Designing a minibinder against a DUF6915 domain-containing protein

Target, a DUF6915 domain-containing protein: MSNSFYHAQSSARKWGGEPEDYIAIHEWIDASKAHFGDARHRALRHHTEGCWEAERVFGLTITVKKKNGMGELRVPVREIAEQHVFEDLGYIPSLADWLENMTLKTWMGGKVKKFMGREDVLNTVKKEAK

Starting binder: GKLSKKELEELLIKAFIQGAQGNEEYIEIFRELLEQYDGDLIDFYVELMLLVKDNGIKPSDEFLVKIANIFIEVAKERNQ

All structures and binding effects here are computed predictions that only experiments could confirm.

Step 1. Q: What happens when binder Asp61, in helix 4, is mutated to Tyr? A: Predicted binding is about the same, so the parent sequence stays. Asp61 lies against target Glu49, putting like charges close together. Tyrosine keeps the contact and removes the charge, which suggests that the repulsion costs little or that the ring brings a cost of its own.

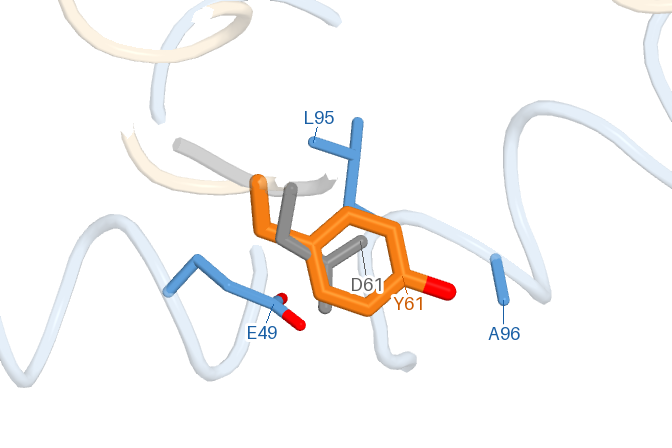
Asp61 to Tyr near target Glu49, Leu95 and Ala96, with the old side chain gray, the new one orange and target residues blue. Dashes in these pictures mark polar contacts in a single prediction; the description keeps to bonds found in a majority of the models.

Step 2. Q: How does the binder fare with Glu62 to Ile, also in helix 4? A: It ranks about level with the parent sequence, and the mutation is left out. Neither side chain makes a lasting contact with the target, which may be why trading charge for hydrophobicity matters so little.

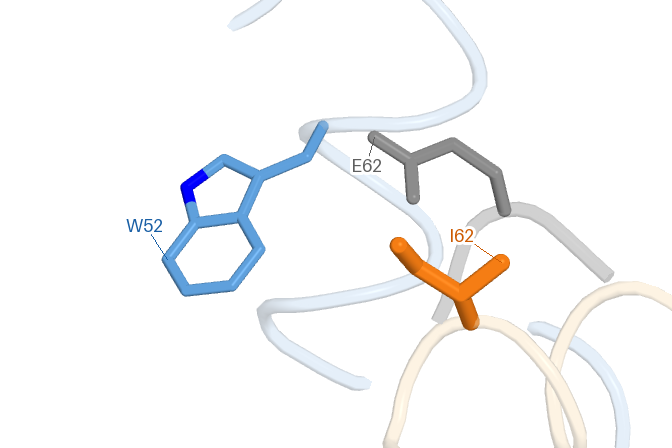
Glu62 to Ile, shown with target Trp52.

Step 3. Q: What does Ile42 to Met do in the binder's helix 3? A: It is predicted to improve binding and joins the parent sequence. Isoleucine touches target Phe36, Arg40 and Leu44, while methionine keeps Phe36 and Arg40 but leaves Leu44. The binder shifts, bringing its Lys14 against target Val121. A flexible, unbranched side chain may let the whole binder settle more comfortably.

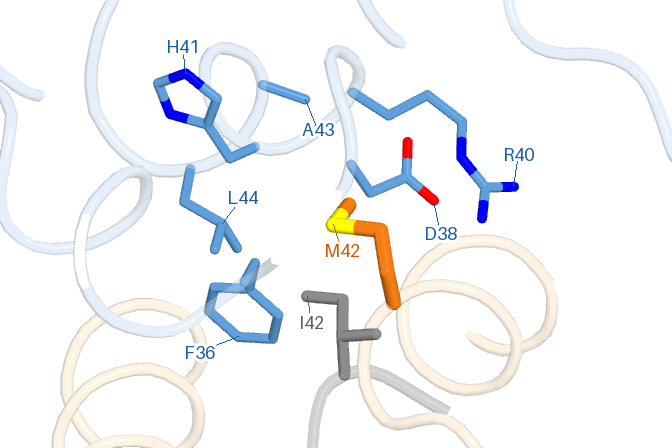
Ile42 to Met among target Phe36, Arg40, His41 and Leu44.

Step 4. Q: And if binder Met42 is changed to Tyr? A: The modelled interaction gets weaker, so methionine stays. Tyrosine still meets target Phe36 and Arg40, but the binder moves: its Lys14 trades target Val121 for a salt bridge with Glu128, and its Ile17 reaches target Val125. Despite these additions, a rigid ring seems to fit here less well than a pliable chain.

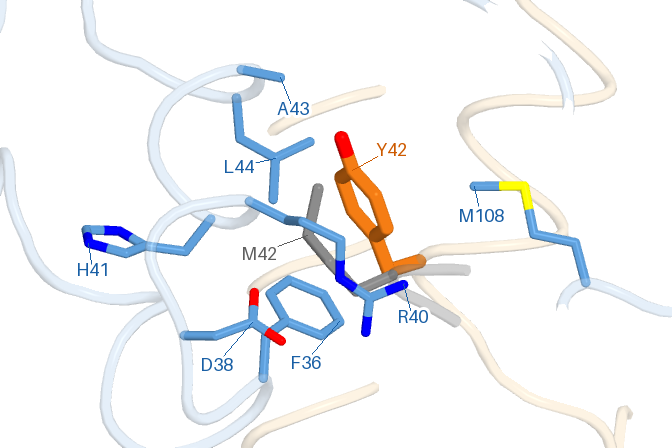
Met42 to Tyr, with target Phe36, Arg40, Leu44 and Met108.

Step 5. Q: What is the effect of binder Asp43 to Glu, in helix 3? A: Predicted binding is weaker, and the mutation is dropped. Both residues touch target Trp107, but only aspartate forms a salt bridge with target Arg40. The charge is unchanged, so the extra methylene probably carries the carboxylate out of position.

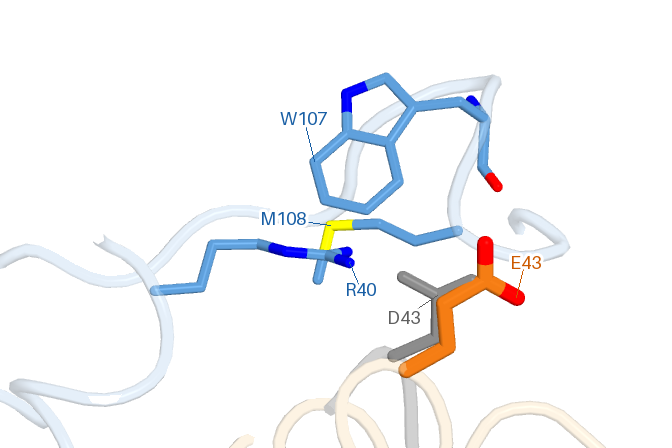
Asp43 to Glu beside target Arg40, Trp107 and Met108.

Step 6. Q: Farther along helix 3, what comes of binder Leu50 to Val? A: The variant ranks higher and becomes the parent sequence. Like leucine, valine rests against target Met102, Thr103 and Leu104. The binder repositions, and its Glu10, Ile13 and Glu47 gain contacts with target Phe115, Val112 and Leu104, respectively. The shorter hydrophobic side chain may allow other parts of the interface to close up.

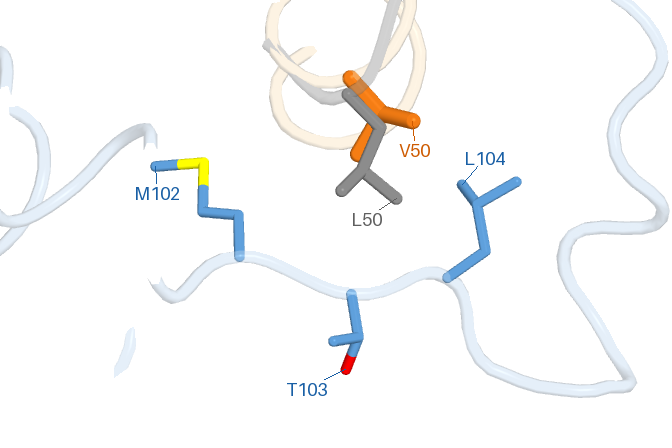
Leu50 to Val against target Met102, Thr103 and Leu104.

Step 7. Q: How does Glu9 to Ile, in helix 1, affect the binder? A: It is predicted to diminish binding, and the parent sequence is unchanged. Glu9 only grazes target Lys111, and isoleucine finds no steady partner. The binder's Glu10 and Ile13 lose target Phe115 and Val112, while its Lys14, Ile17 and Gln18 pick up target Met116, Phe115 and Val121. This placement of helix 1 appears less favorable.

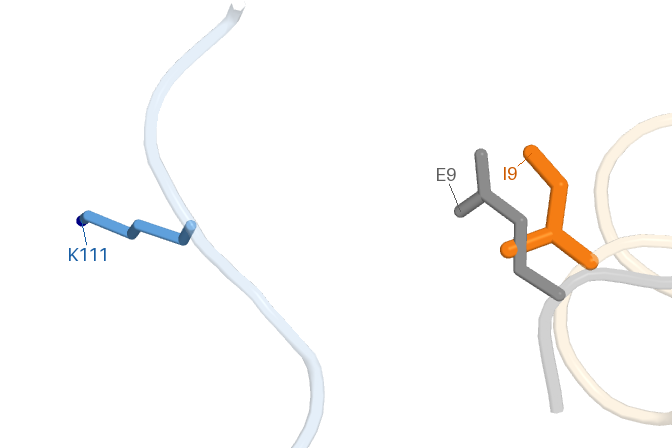
Glu9 to Ile, shown with target Lys111.

Step 8. Q: What about Leu51 to Ile in the binder's helix 3? A: This design ranks lower and is set aside. Leucine brushes target Val112 and Met116, whereas isoleucine has no consistent contact. The binder also shifts and loses the contacts gained in step 6, perhaps because branching next to the backbone alters how the helix packs.

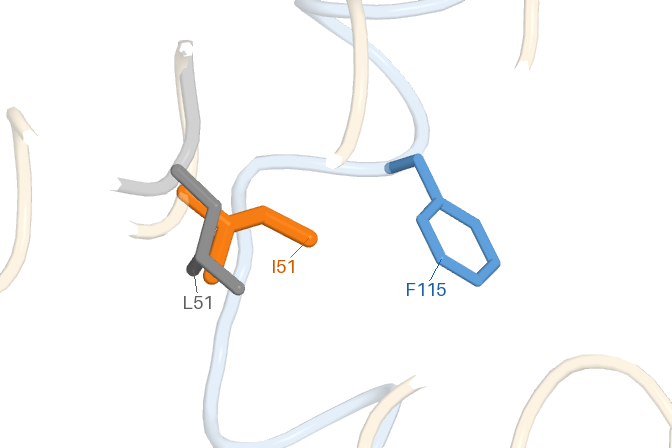
Leu51 to Ile near target Phe115, with the old binder laid onto the new pose.

Step 9. Q: What follows from pairing binder Ile13 to Met, in helix 1, with Tyr45 to Phe, in helix 3? A: The pair is predicted to impair binding, and neither is kept. Ile13 lies against target Val112 and Phe115, but methionine holds neither. Phe45 retains tyrosine's contact with target Leu44. As the binder moves, its Glu10 and Glu47 part from target Phe115 and Leu104. Either mutation could be responsible.

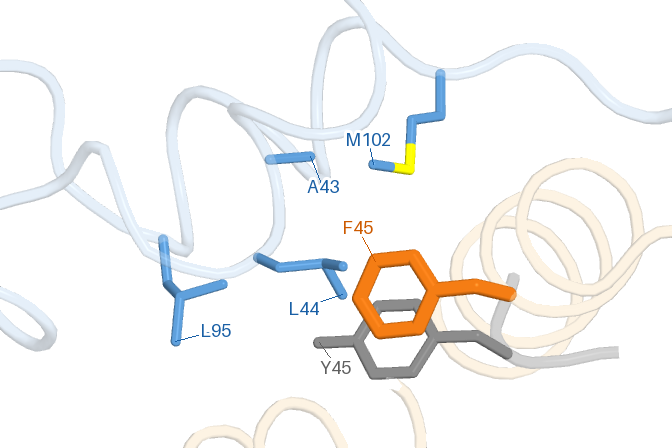
Tyr45 to Phe among target Ala43, Leu44, Leu95 and Met102.

Step 10. Q: Back in helix 4, what does binder Glu62 to Ser do? A: The modelled interaction is essentially unchanged, and glutamate stays. In the current parent sequence, Glu62 forms a salt bridge with target Arg56, while serine makes no stable contact. Together with step 2, this suggests that the position contributes little.

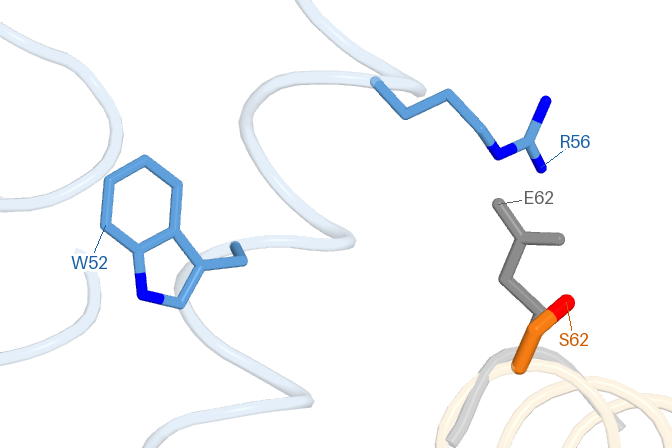
Glu62 to Ser, with target Trp52 and Arg56.

Step 11. Q: How do Met42 to Ile and Leu48 to Ala, both in the binder's helix 3, act together? A: Predicted binding is far weaker, and both are discarded. Met42 touches target Phe36 and Arg40, and Leu48 just skims target Val112, but the variant cannot be placed reliably on the target. It undoes step 3, and trimming Leu48 might loosen the binder's own fold, though the effects cannot be separated.

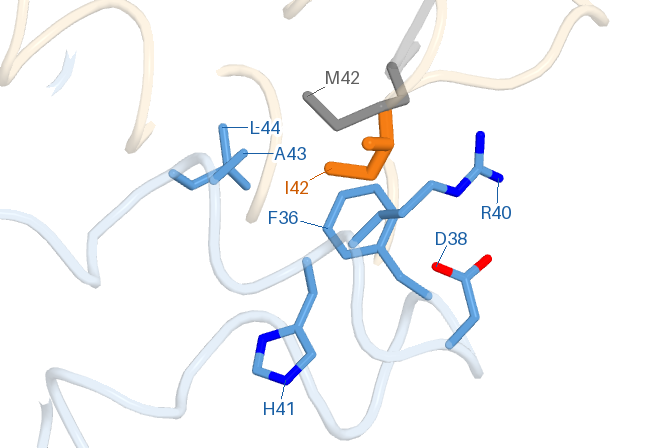
Met42 to Ile near target Phe36, Arg40, His41 and Leu44.

Step 12. Q: What if the binder takes Lys14 to Tyr in helix 1 and Leu64 to Val in helix 4? A: It ranks far lower, so the parent sequence stands. Tyr14 reaches target Leu122 where lysine has no steady partner, and Val64 keeps leucine's contact with target Leu95. In the shifted complex, binder Met42 gains target His41, but binder Glu47 loses target Leu104. Binder Lys53 also loses target Glu100 and its hydrogen bond to the Met102 backbone. These helix 3 losses may explain the drop, which cannot be assigned to either mutation alone.

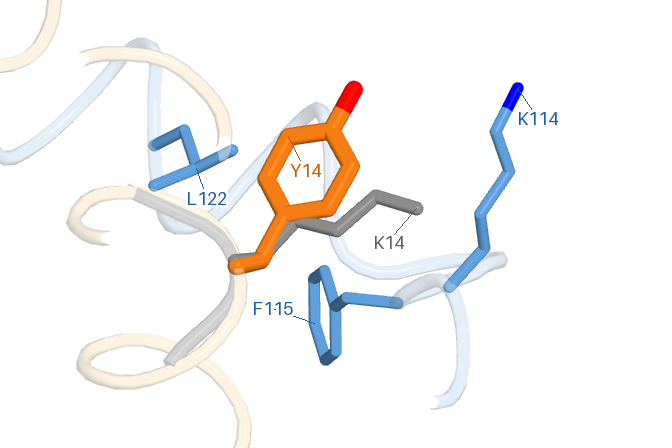
Lys14 to Tyr with target Lys114, Phe115 and Leu122, the old binder overlaid on the new pose.

Step 13. Q: What results from binder Glu9 to Ile, in helix 1, combined with Lys53 to Arg, in helix 3? A: The combination is predicted to boost binding, and both enter the parent sequence. Lys53 touches target Glu100 and hydrogen-bonds to the Met102 backbone. Arginine bonds to the backbone of target Leu99, Glu100 and Met102 and leans on Leu99, its broad guanidinium group being well suited to a run of carbonyls. Residue 9 exchanges its glancing contact with target Lys111 for packing against Met116. The binder shifts, so its Lys6 forms a salt bridge with target Asp120 and its Ile13 moves from target Val112 to Val121, while its Glu10 and Asp43 leave target Phe115 and Met108. Since Glu9 to Ile alone ranks lower in step 7, arginine probably makes the difference, by itself or in cooperation with Ile9.

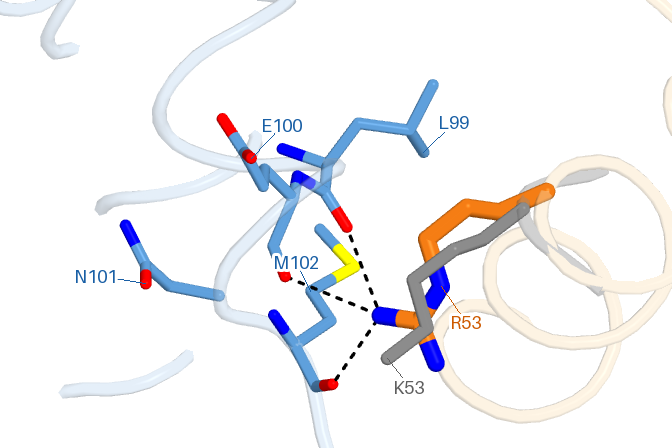
Lys53 to Arg beside target Leu99, Glu100, Asn101 and Met102, the old binder overlaid on the new pose.

Step 14. Q: How does the binder respond to Ile9 to Leu in helix 1 plus Phe44 to Leu in helix 3? A: The modelled interaction gets much weaker, and neither mutation is retained. Ile9 and Phe44 both lie against target Met116, whereas the variant's position is too uncertain to read contacts from. Their shapes may matter for cradling that methionine, but each mutation's share is unknown.

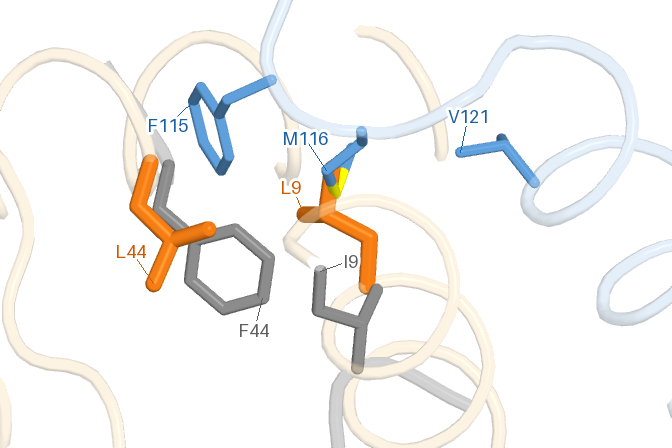
Ile9 to Leu and Phe44 to Leu near target Phe115, Met116 and Val121, with the variant laid onto the earlier pose.

Step 15. Q: What does Asp61 to Phe bring to the binder's helix 4? A: Predicted binding is weaker, so aspartate remains. Like tyrosine in step 1, phenylalanine touches target Glu49 and removes the charge repulsion without benefit. The binder shifts: its Lys6 and Ile13 lose target Asp120 and Val121, its Glu10 and Ile13 meet target Phe115, and its Lys14 meets target Val125. The local contacts do not explain the decline, though this rearrangement might.

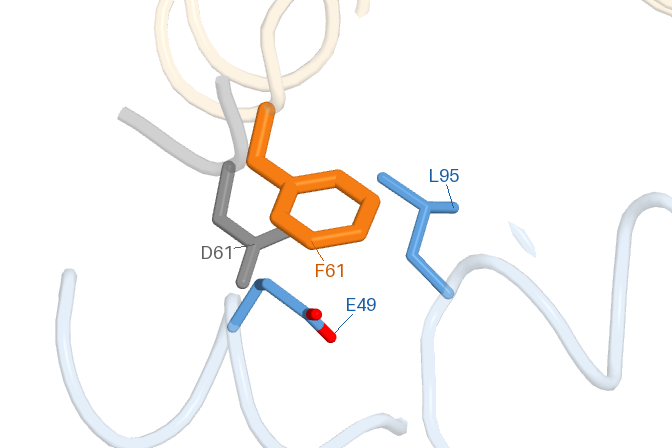
Asp61 to Phe next to target Glu49 and Leu95.

Step 16. Q: What happens with binder Ala68 to Arg, midway along helix 4? A: It is predicted to impair binding severely and is rejected. Alanine sits against target Leu44, and with arginine no dependable arrangement of the complex emerges. There is probably too little room for a long, charged side chain at this hydrophobic spot.

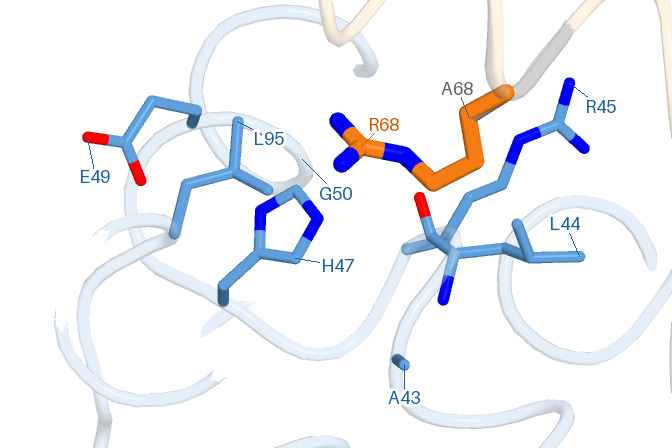
Ala68 to Arg among target Leu44, Arg45, Glu49 and Leu95, with the variant laid onto the earlier pose.

Step 17. Q: How does Tyr45 to Leu play out in the binder's helix 3? A: The variant ranks much lower, and tyrosine stays. Tyr45 spans target Leu44 and Met102, while the leucine variant has no clear placement on the target. Phenylalanine preserves the Leu44 contact in step 9, so an aromatic ring may supply reach and surface that leucine lacks.

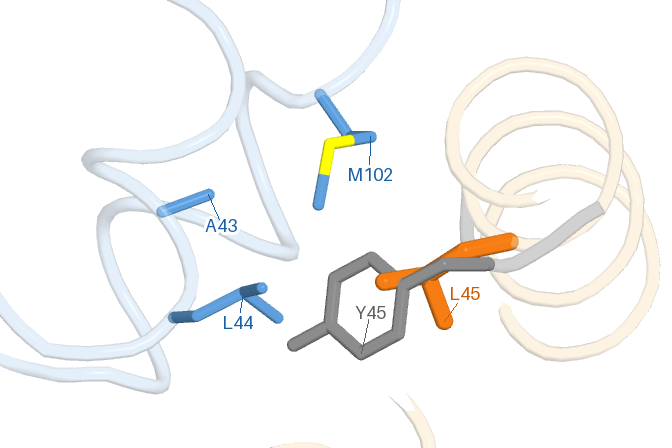
Tyr45 to Leu, with target Ala43, Leu44 and Met102.

Step 18. Q: What do binder Asp43 to Trp, in helix 3, and Lys76 to Gln, in helix 4, do jointly? A: They are predicted to diminish binding greatly and are not adopted. Tryptophan keeps target Val112 and adds Met116, but gives up aspartate's salt bridge to Arg40 and hydrogen bond to the Lys113 backbone. Gln76 touches target His35, as lysine does. Binder Arg53 gains contact with target Glu100, while binder Lys6 and Gln18 lose their polar links to target Asp120 and Glu128. Losing the Arg40 bridge is a plausible cause, echoing step 5, although Gln76 may contribute.

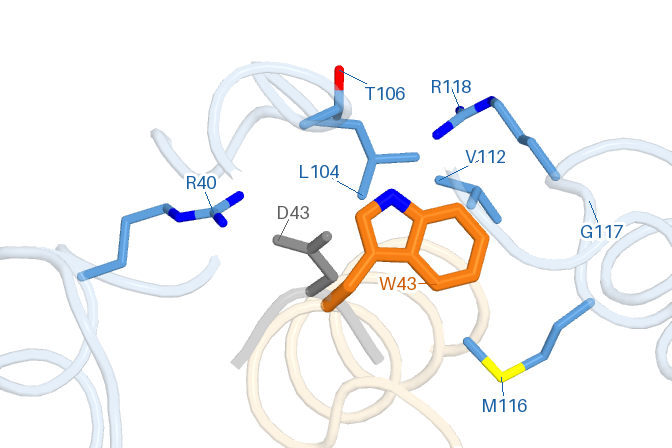
Asp43 to Trp near target Arg40, Leu104, Val112 and Met116.

The best design overall comes from step 13 and carries Glu9 to Ile, Ile42 to Met, Leu50 to Val and Lys53 to Arg. Its predicted binding is far stronger than that of the starting binder.

Final binder: GKLSKKELIELLIKAFIQGAQGNEEYIEIFRELLEQYDGDLMDFYVELMVLVRDNGIKPSDEFLVKIANIFIEVAKERNQ

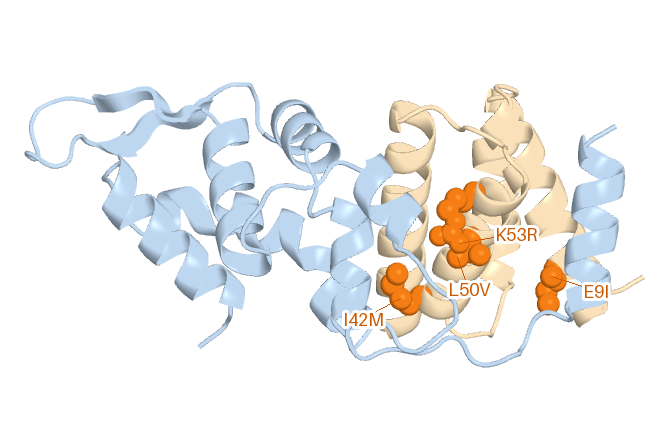
The final complex, with the target pale blue, the binder pale orange and the side chains that differ from the start as orange spheres.

The predictions favor a binder whose helix 3 combines well-fitted hydrophobic side chains with precisely placed polar ones. They favor flexible Met42 against target Phe36 and Arg40, aromatic Tyr45 across target Leu44 and Met102, and compact Val50 against target Met102 and Leu104. The preferred polar anchors are short, acidic Asp43 for target Arg40 and Arg53 for the target backbone at Leu99, Glu100 and Met102.

On either side, the favored design sets its hydrophobic Ile9 and Phe44 against target Met116, its Ile13 and Leu51 against target Val121, and its small Ala68 against target Leu44. Binder position 62 tolerates both substitutions tried, and aromatic rings at 61 offer no gain. The predictions argue against lengthening binder Asp43, placing tyrosine at 42, replacing the ring at 45 with leucine, swapping Leu51 for isoleucine or crowding position 68 with arginine.